Biochemist: The target is the bacterial ribonuclease VapC: MIVLDTNVVSEFMQPDPDGRVHAWLDELRTQEVWTAAPVVAELSLGIALLPVGAKRRLLTENFARVLDGFRERILPFATPDAIEYGRIVAGRRAAGRPISIGDAQIAAIAVRADAVIATRNVRDFEGTGARVVNPWLPEEER

The starting minibinder is: MRRRLSPESRRIYREAVELVSRLREDDDDEDEEEYTRRLQRLARRVNDPLVAIAIFFGIVAAVLARAARRR

Computed backbone of the complex, before any changes:
């Protein structure tokens, strides 16, 4: 089980001259790919911050369709995850390395689901207990 | 073992990457709407859930980047 954060998903739409991200996407077809409620929340906020009008309305409608097609692969942020979140945030603060609310929520979900977080910034999840992978690194580096 | 993206899904992914780049960089509002509509059609047609969600995230990110530049 691999959990995609917002940054990883948006980076899939960047130029890929080495074909590294494309090759990694092919590998994902052998594993179940998930996202999480905090990622959905970030996107929902981005759309809601757009000016009121046809564009915001259209993106809202299309967002709902995409979520419906993916709904069984969106991990919730429930009470047990909230408890794990507190442990993660406290640990990072004690280490002098604060973590963002969104990243801590994703990390808590991933730890409890025994999932791997795909991220470009492995250090953002360091010390959380979550397993991470950086798909932009060469295969031998992970 | 490994399963590859279908040829159609790869074609859609490559087209989407190009359109997102144009959406992000083009300042014309009519072009923005056109690129957005084309990307939305691609996301609805692709059978791969990962590619569909990546296209949608790409649209939102590009639209937000344009909005930030116009301020």
């Amino acid at each position: 089980m691999i959990v995609l954060d917002t940054n990883v998903v948006s980076e899939f739409m960047q130029p890929d001259p080495d074909g590294r991200v494309h090759a990694w996407l092919d590998e994902l077809r052998t594993q179940e790919v998930w996202t999480a409620a905090p990622v959905v929340a970030e996107l929902s906020l981005g759309i809601a911050l757009l000016p009121v009008g046809a564009k915001r309305r259209l993106l809202t409608e299309n967002f709902a369709r995409v979520l419906d097609g993916f709904r069984e692969r969106i991990l919730p942020f429930a009470t047990p995850d909230a408890i794990e979140y507190g442990r993660i945030v406290a640990g990072r603060r004690a280490a002098g390395r604060p973590i963002s609310i969104g990243d801590a929520q994703i990390a808590a979900i991933a730890v409890r689901a025994d999932a791997v977080i795909a991220t470009r910034n492995v250090r953002d999840f360091e010390g959380t207990g979550a397993r991470v992978v950086n798909p932009w690194l060469p295969e031998e580096e992970r | 073992m490994r399963r590859r993206l279908s040829p159609e899904s790869r074609r859609i992914y490559r087209e989407a990457v190009e359109l997102v780049s144009r959406l992000r960089e083009d300042d014309d509002d009519e072009d923005e709407e056109e690129y957005t509509r084309r990307l939305q059609r691609l996301a609805r047609r692709v059978n791969d859930p990962l590619v569909a969600i990546a296209i949608f995230f790409g649209i939102v990110a590009a639209v937000l980047a344009r909005a930030a530049r116009r301020r």

Structural biologist: All structures and binding outcomes here are computed predictions rather than measurements.

Biochemist: How does the binder fare with p.Leu5Met, p.Ala54Leu and p.Ala61Leu?

Structural biologist: It scores far above the start and becomes the incumbent. In the binder's third helix, Ala54 reaches only target Phe12, whereas leucine adds Val9 and Leu25. Ala61 grazes target Ser10, while leucine sits against Thr6, Val9, Ser10 and Leu43. Met5, in the opening loop, keeps a backbone hydrogen bond to target Asp26. Filling a largely hydrophobic surface probably helps, though the mutations share the credit.

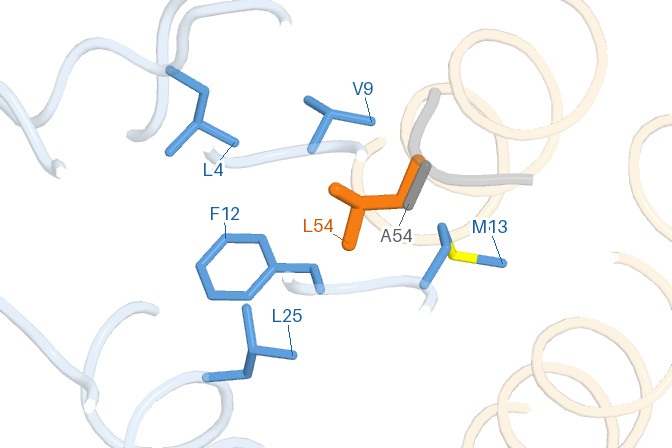
Position 54 before (gray) and after (orange) p.Ala54Leu, with target Val9, Phe12 and Leu25 in blue. The close-ups each come from a single predicted structure, whose polar contacts are dashed; some don't hold up in repeat predictions, and the text doesn't count them.

Biochemist: What about p.Arg3Gln with p.Leu50Gln?

Structural biologist: The pair is predicted to be neutral, so the incumbent stays. Loop position 3 touches the target only lightly either way. In the third helix, Gln50 rests against target Val33 as leucine does, suggesting that this contact tolerates a polar side chain.

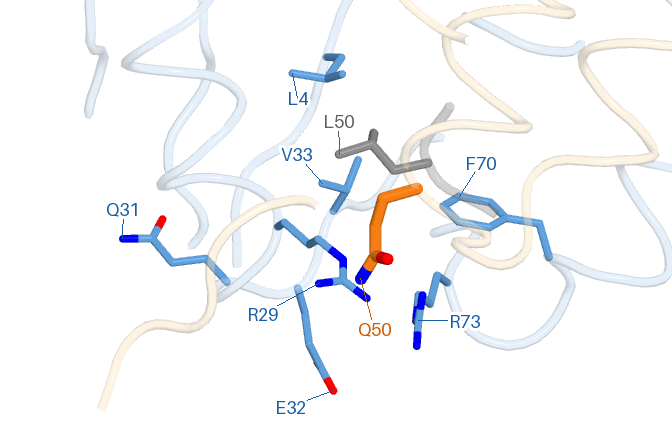
The p.Leu50Gln site with target Val33, Phe70 and Arg73.

Biochemist: And p.Ala67Glu?

Structural biologist: It scores level with the incumbent and is not kept. Ala67, late in the third helix, has no stable partner; glutamate meets target Leu50 and forms a salt bridge with Lys55. The charges match, but binder Phe57 loses target Val39, and no net gain emerges.

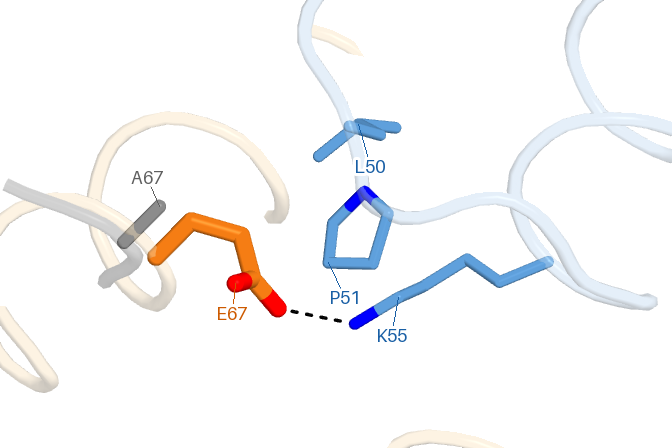
The p.Ala67Glu site with target Leu50 and Lys55.

Biochemist: What does p.Arg24Tyr do in the first helix?

Structural biologist: The prediction is essentially unchanged, and arginine stays. It only brushes target Met13 and Gln14, while tyrosine hydrogen-bonds to Ser10. That bond may merely replace one with water.

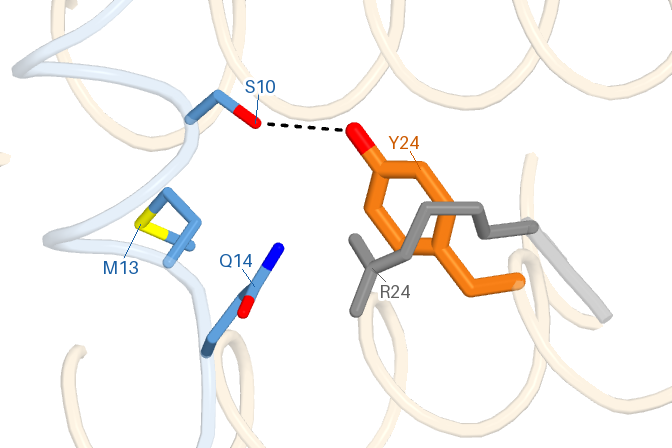
The p.Arg24Tyr site with target Ser10, Met13 and Gln14.

Biochemist: Suppose we combine p.Met1Arg and p.Leu54Ala.

Structural biologist: That mutant comes out far behind in the prediction and is dropped. Ala54 keeps target Phe12 but loses Val9 and Leu25. At the binder's tip, Arg1 gives up methionine's faint contact with target Arg29, and binder Arg10 also loses its salt bridge to Asp26. Emptying the hydrophobic patch is the likelier cause, although Arg1 may contribute.

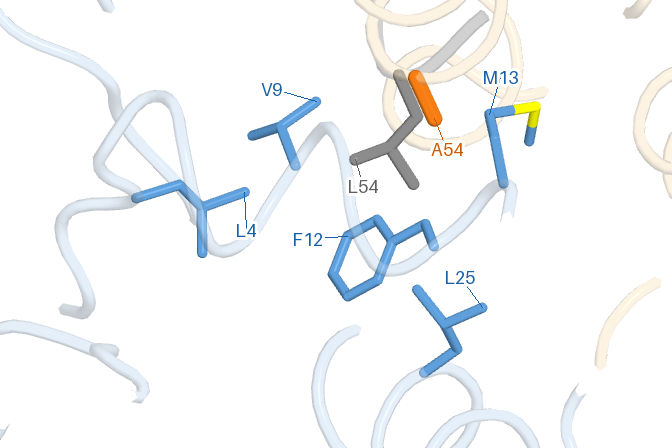
The p.Leu54Ala site with target Val9, Phe12 and Leu25.

Biochemist: How about p.Arg4Thr, p.Arg24Lys and p.Gln40Met?

Structural biologist: Together they are predicted to be neutral, and none is retained. Thr4 lies against target Asp26 as arginine does, and Lys24 remains marginal. In the second helix, Met40 trades glutamine's hydrogen bond to target Asn62 for packing against Leu59 and Asn62, possibly an even exchange.

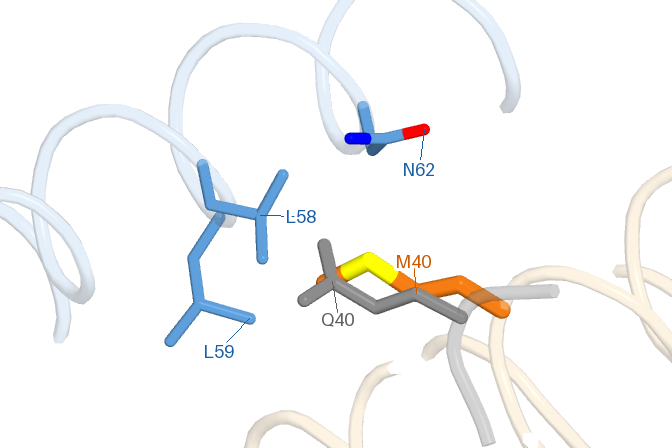
The p.Gln40Met site with target Leu58, Leu59 and Asn62.

Biochemist: Where do p.Arg2Pro, p.Val17Ala and p.Gln40Glu land?

Structural biologist: About even with the incumbent, which stands. Pro2, like arginine, skims target Arg29. In the first helix, Ala17 holds target Met13 but lacks valine's reach to Gln14 and Pro15. Glu40 preserves the hydrogen bond to target Asn62 and adds Leu58. The lost contacts may be minor, or offset by the gains.

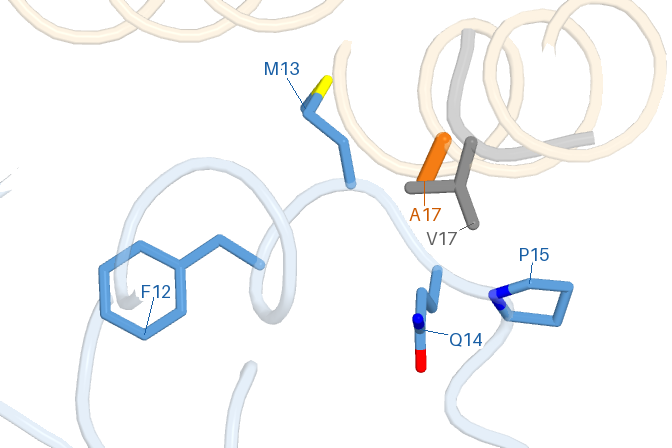
The p.Val17Ala site with target Met13, Gln14 and Pro15.

Biochemist: What happens with p.Tyr13Met?

Structural biologist: It scores alongside the incumbent without replacing it. Tyr13, in the first helix, hydrogen-bonds to the backbone of target Phe12 and contacts Met13, His22 and Leu25. Methionine keeps only target Met13, so the hydrogen bond appears dispensable here.

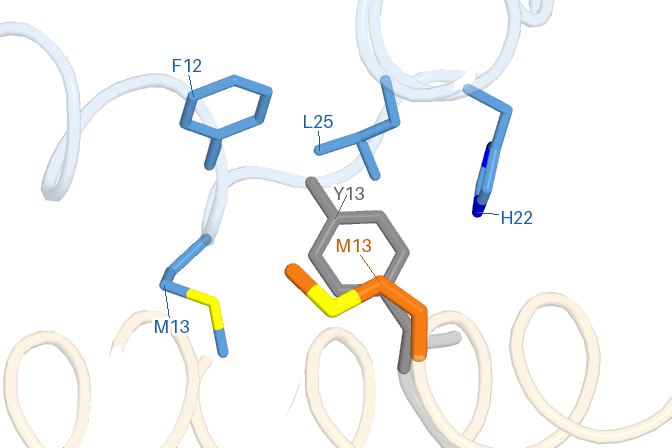
The p.Tyr13Met site with target Phe12, Met13, His22 and Leu25.

Biochemist: And p.Asp48Gln with p.Leu61Glu?

Structural biologist: This pair is predicted to be deleterious and is discarded. Loop position 48 has no lasting target contact with either residue. Glu61 hydrogen-bonds to target Ser10 but loses leucine's contacts with Thr6, Val9 and Leu43. A carboxylate probably suits that mostly nonpolar site poorly.

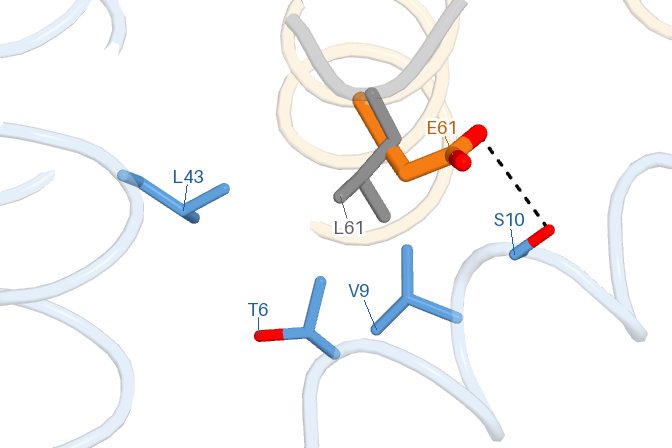
The p.Leu61Glu site with target Thr6, Val9, Ser10 and Leu43.

Biochemist: What of p.Ala16Phe, p.Ala52Ser and p.Leu61Ile?

Structural biologist: The mutant scores below the incumbent and is set aside. Phe16, in the first helix, presses on target Met13, which alanine only skims, while binder Tyr13 loses that contact. Position 52 stays barely within reach of target Val66. Ile61 swaps target Ser10 for Met13, and binder Leu54 loses Val9. Phenylalanine's bulk or isoleucine's branching could disturb the fit, but the mutant cannot separate them.

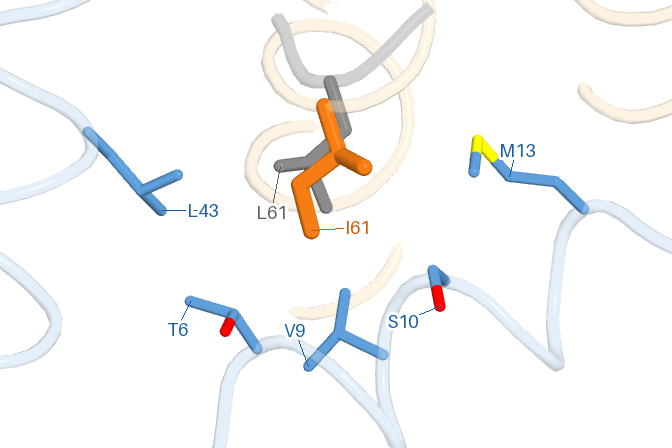
The p.Leu61Ile site with target Thr6, Val9, Ser10, Met13 and Leu43.

Biochemist: How does p.Glu33Ile do in the second helix?

Structural biologist: It comes out far ahead in the prediction and becomes the incumbent. Neither residue has a steady target contact, so local contacts do not explain this. Elsewhere, binder Met1 gains a backbone hydrogen bond to target Arg29, Arg2 forms a salt bridge with Glu27, and binder Arg44 no longer sits near the like-charged Arg65. Isoleucine may act indirectly, through the binder's fold or placement.

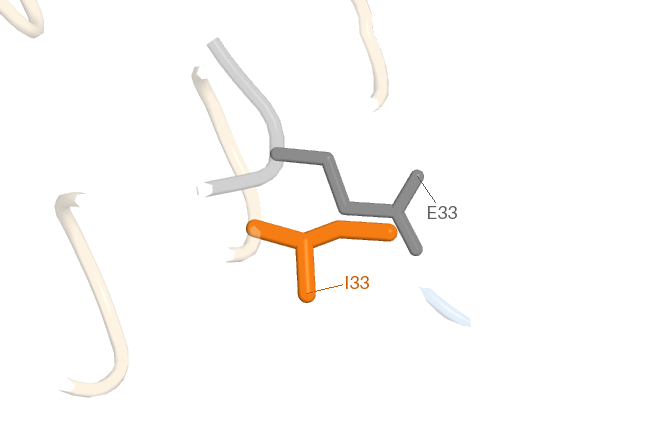
The p.Glu33Ile site, with no target residue close enough to be drawn.

Biochemist: What about p.Phe56Tyr together with p.Ala67Glu?

Structural biologist: The combination is predicted to be beneficial, and both are carried forward. In the third helix, Phe56 contacts target Arg65; tyrosine adds Asn62, and its hydroxyl plausibly suits these polar neighbours. Glu67 turns a glancing contact with target Leu50 into a firm one and forms a salt bridge with Lys55. The opening loop also rearranges, losing its new bonds while Arg4 bonds to target Leu25's backbone. Glu67 alone was neutral on an earlier incumbent, so the credit remains uncertain.

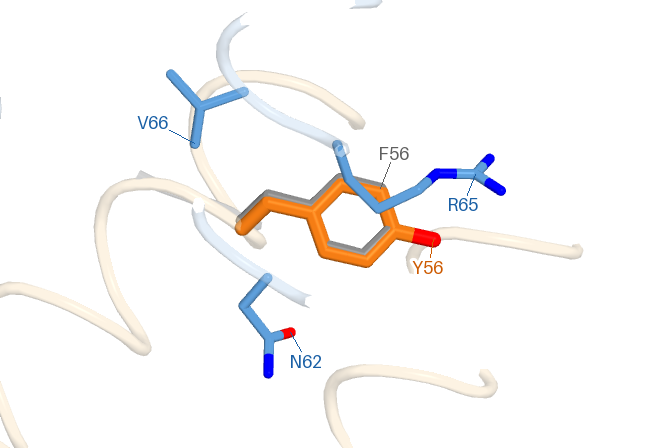
The p.Phe56Tyr site with target Asn62, Arg65 and Val66.

Biochemist: And p.Leu61Met with p.Arg70Leu?

Structural biologist: They score about the same as the incumbent, which remains. Met61 keeps target Thr6 and Leu43 but loses Val9. Leu70, near the binder's end, removes a positive charge beside target Lys55, yet binder Arg66 then approaches that lysine, perhaps cancelling any relief.

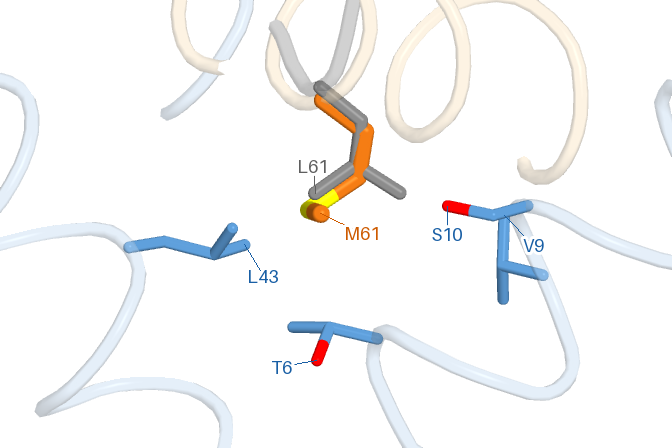
The p.Leu61Met site with target Thr6, Val9 and Leu43.

Biochemist: What is the effect of p.Arg14Leu?

Structural biologist: It is predicted to be neutral and is not adopted. Both side chains only graze target His22 from the first helix, so their chemistry seems to matter little.

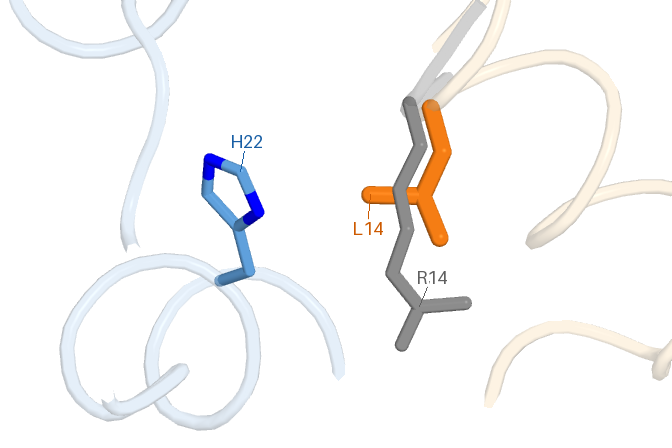
The p.Arg14Leu site with target His22.

Biochemist: How does p.Tyr13Val compare?

Structural biologist: It comes out behind in the prediction, so tyrosine stays. Valine loses the hydrogen bond to target Phe12 and the packing against Met13 and Leu25, hardly reaching His22. Since methionine was tolerated on an earlier incumbent, a side chain long enough to reach target Met13 may matter more than the bond.

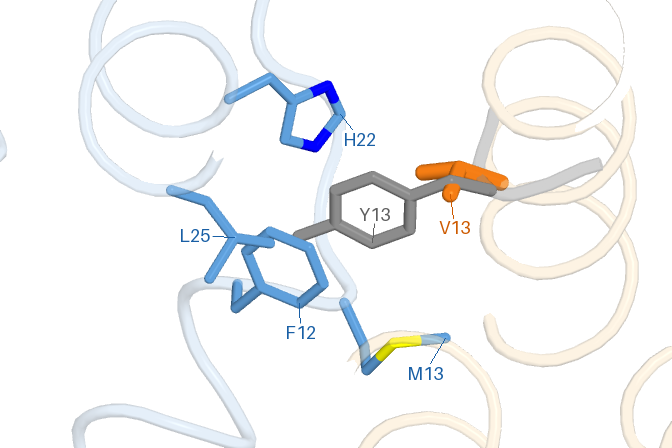
The p.Tyr13Val site with target Phe12, Met13, His22 and Leu25.

Biochemist: And p.Arg2Phe with p.Pro49Ala?

Structural biologist: That mutant scores far below the incumbent and is rejected. Arg2 lies loosely by target Asp26 and Glu27, whereas Phe2 settles against His22, and binder Arg4 loses hydrogen bonds to the backbone of Leu25 and Asp26. Ala49 gives up proline's light contact with target Thr30. Phenylalanine may pull the loop out of place, or losing proline may alter the start of the third helix.

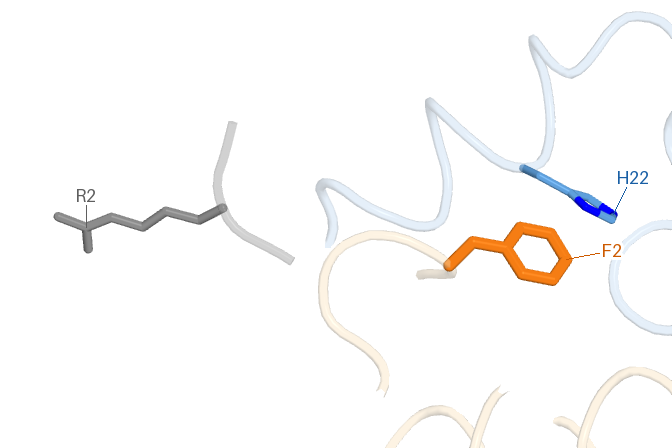
The p.Arg2Phe site with target His22, the old binder laid onto the new pose.

Biochemist: Which design is best overall?

Structural biologist: The one carrying p.Leu5Met, p.Glu33Ile, p.Ala54Leu, p.Phe56Tyr, p.Ala61Leu and p.Ala67Glu, which scores far above the start with a confidently predicted interface: MRRRMSPESRRIYREAVELVSRLREDDDDEDEIEYTRRLQRLARRVNDPLVAILIYFGIVLAVLAREARRR

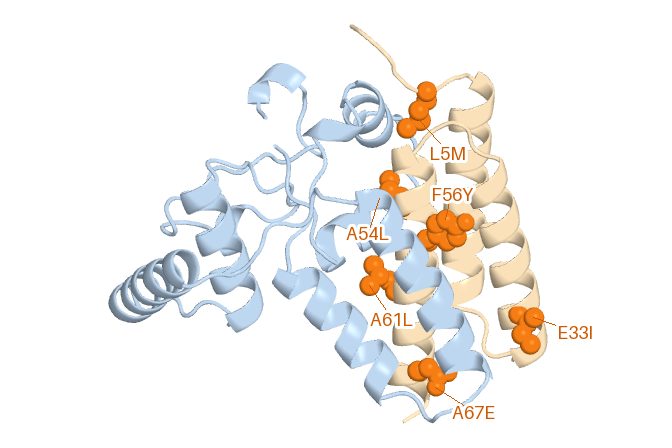
The final complex, with the target pale blue, the binder pale orange and side chains that differ from the start as orange spheres.

Biochemist: So what does this target want from a binder?

Structural biologist: The predictions favor a hydrophobic third helix, with leucines at 54 and 61 flanking Phe57 over target Thr6, Val9 and Leu43; methionine also seems acceptable at 61. They favor a long side chain at 13 reaching target Met13, and an opening loop hydrogen-bonded around target Asp26. Tyr56 beside target Asn62 and Arg65 is favored jointly with Glu67 opposite Lys55, and isoleucine beats glutamate at 33 without touching the target.

Avoid valine at 13. Alanine at 54, glutamate or isoleucine at 61, and Phe2 with Ala49 also look unfavorable, though each of those substitutions comes with other mutations. An added hydrogen bond or salt bridge alone, as at 24 or 67, brings no predicted gain.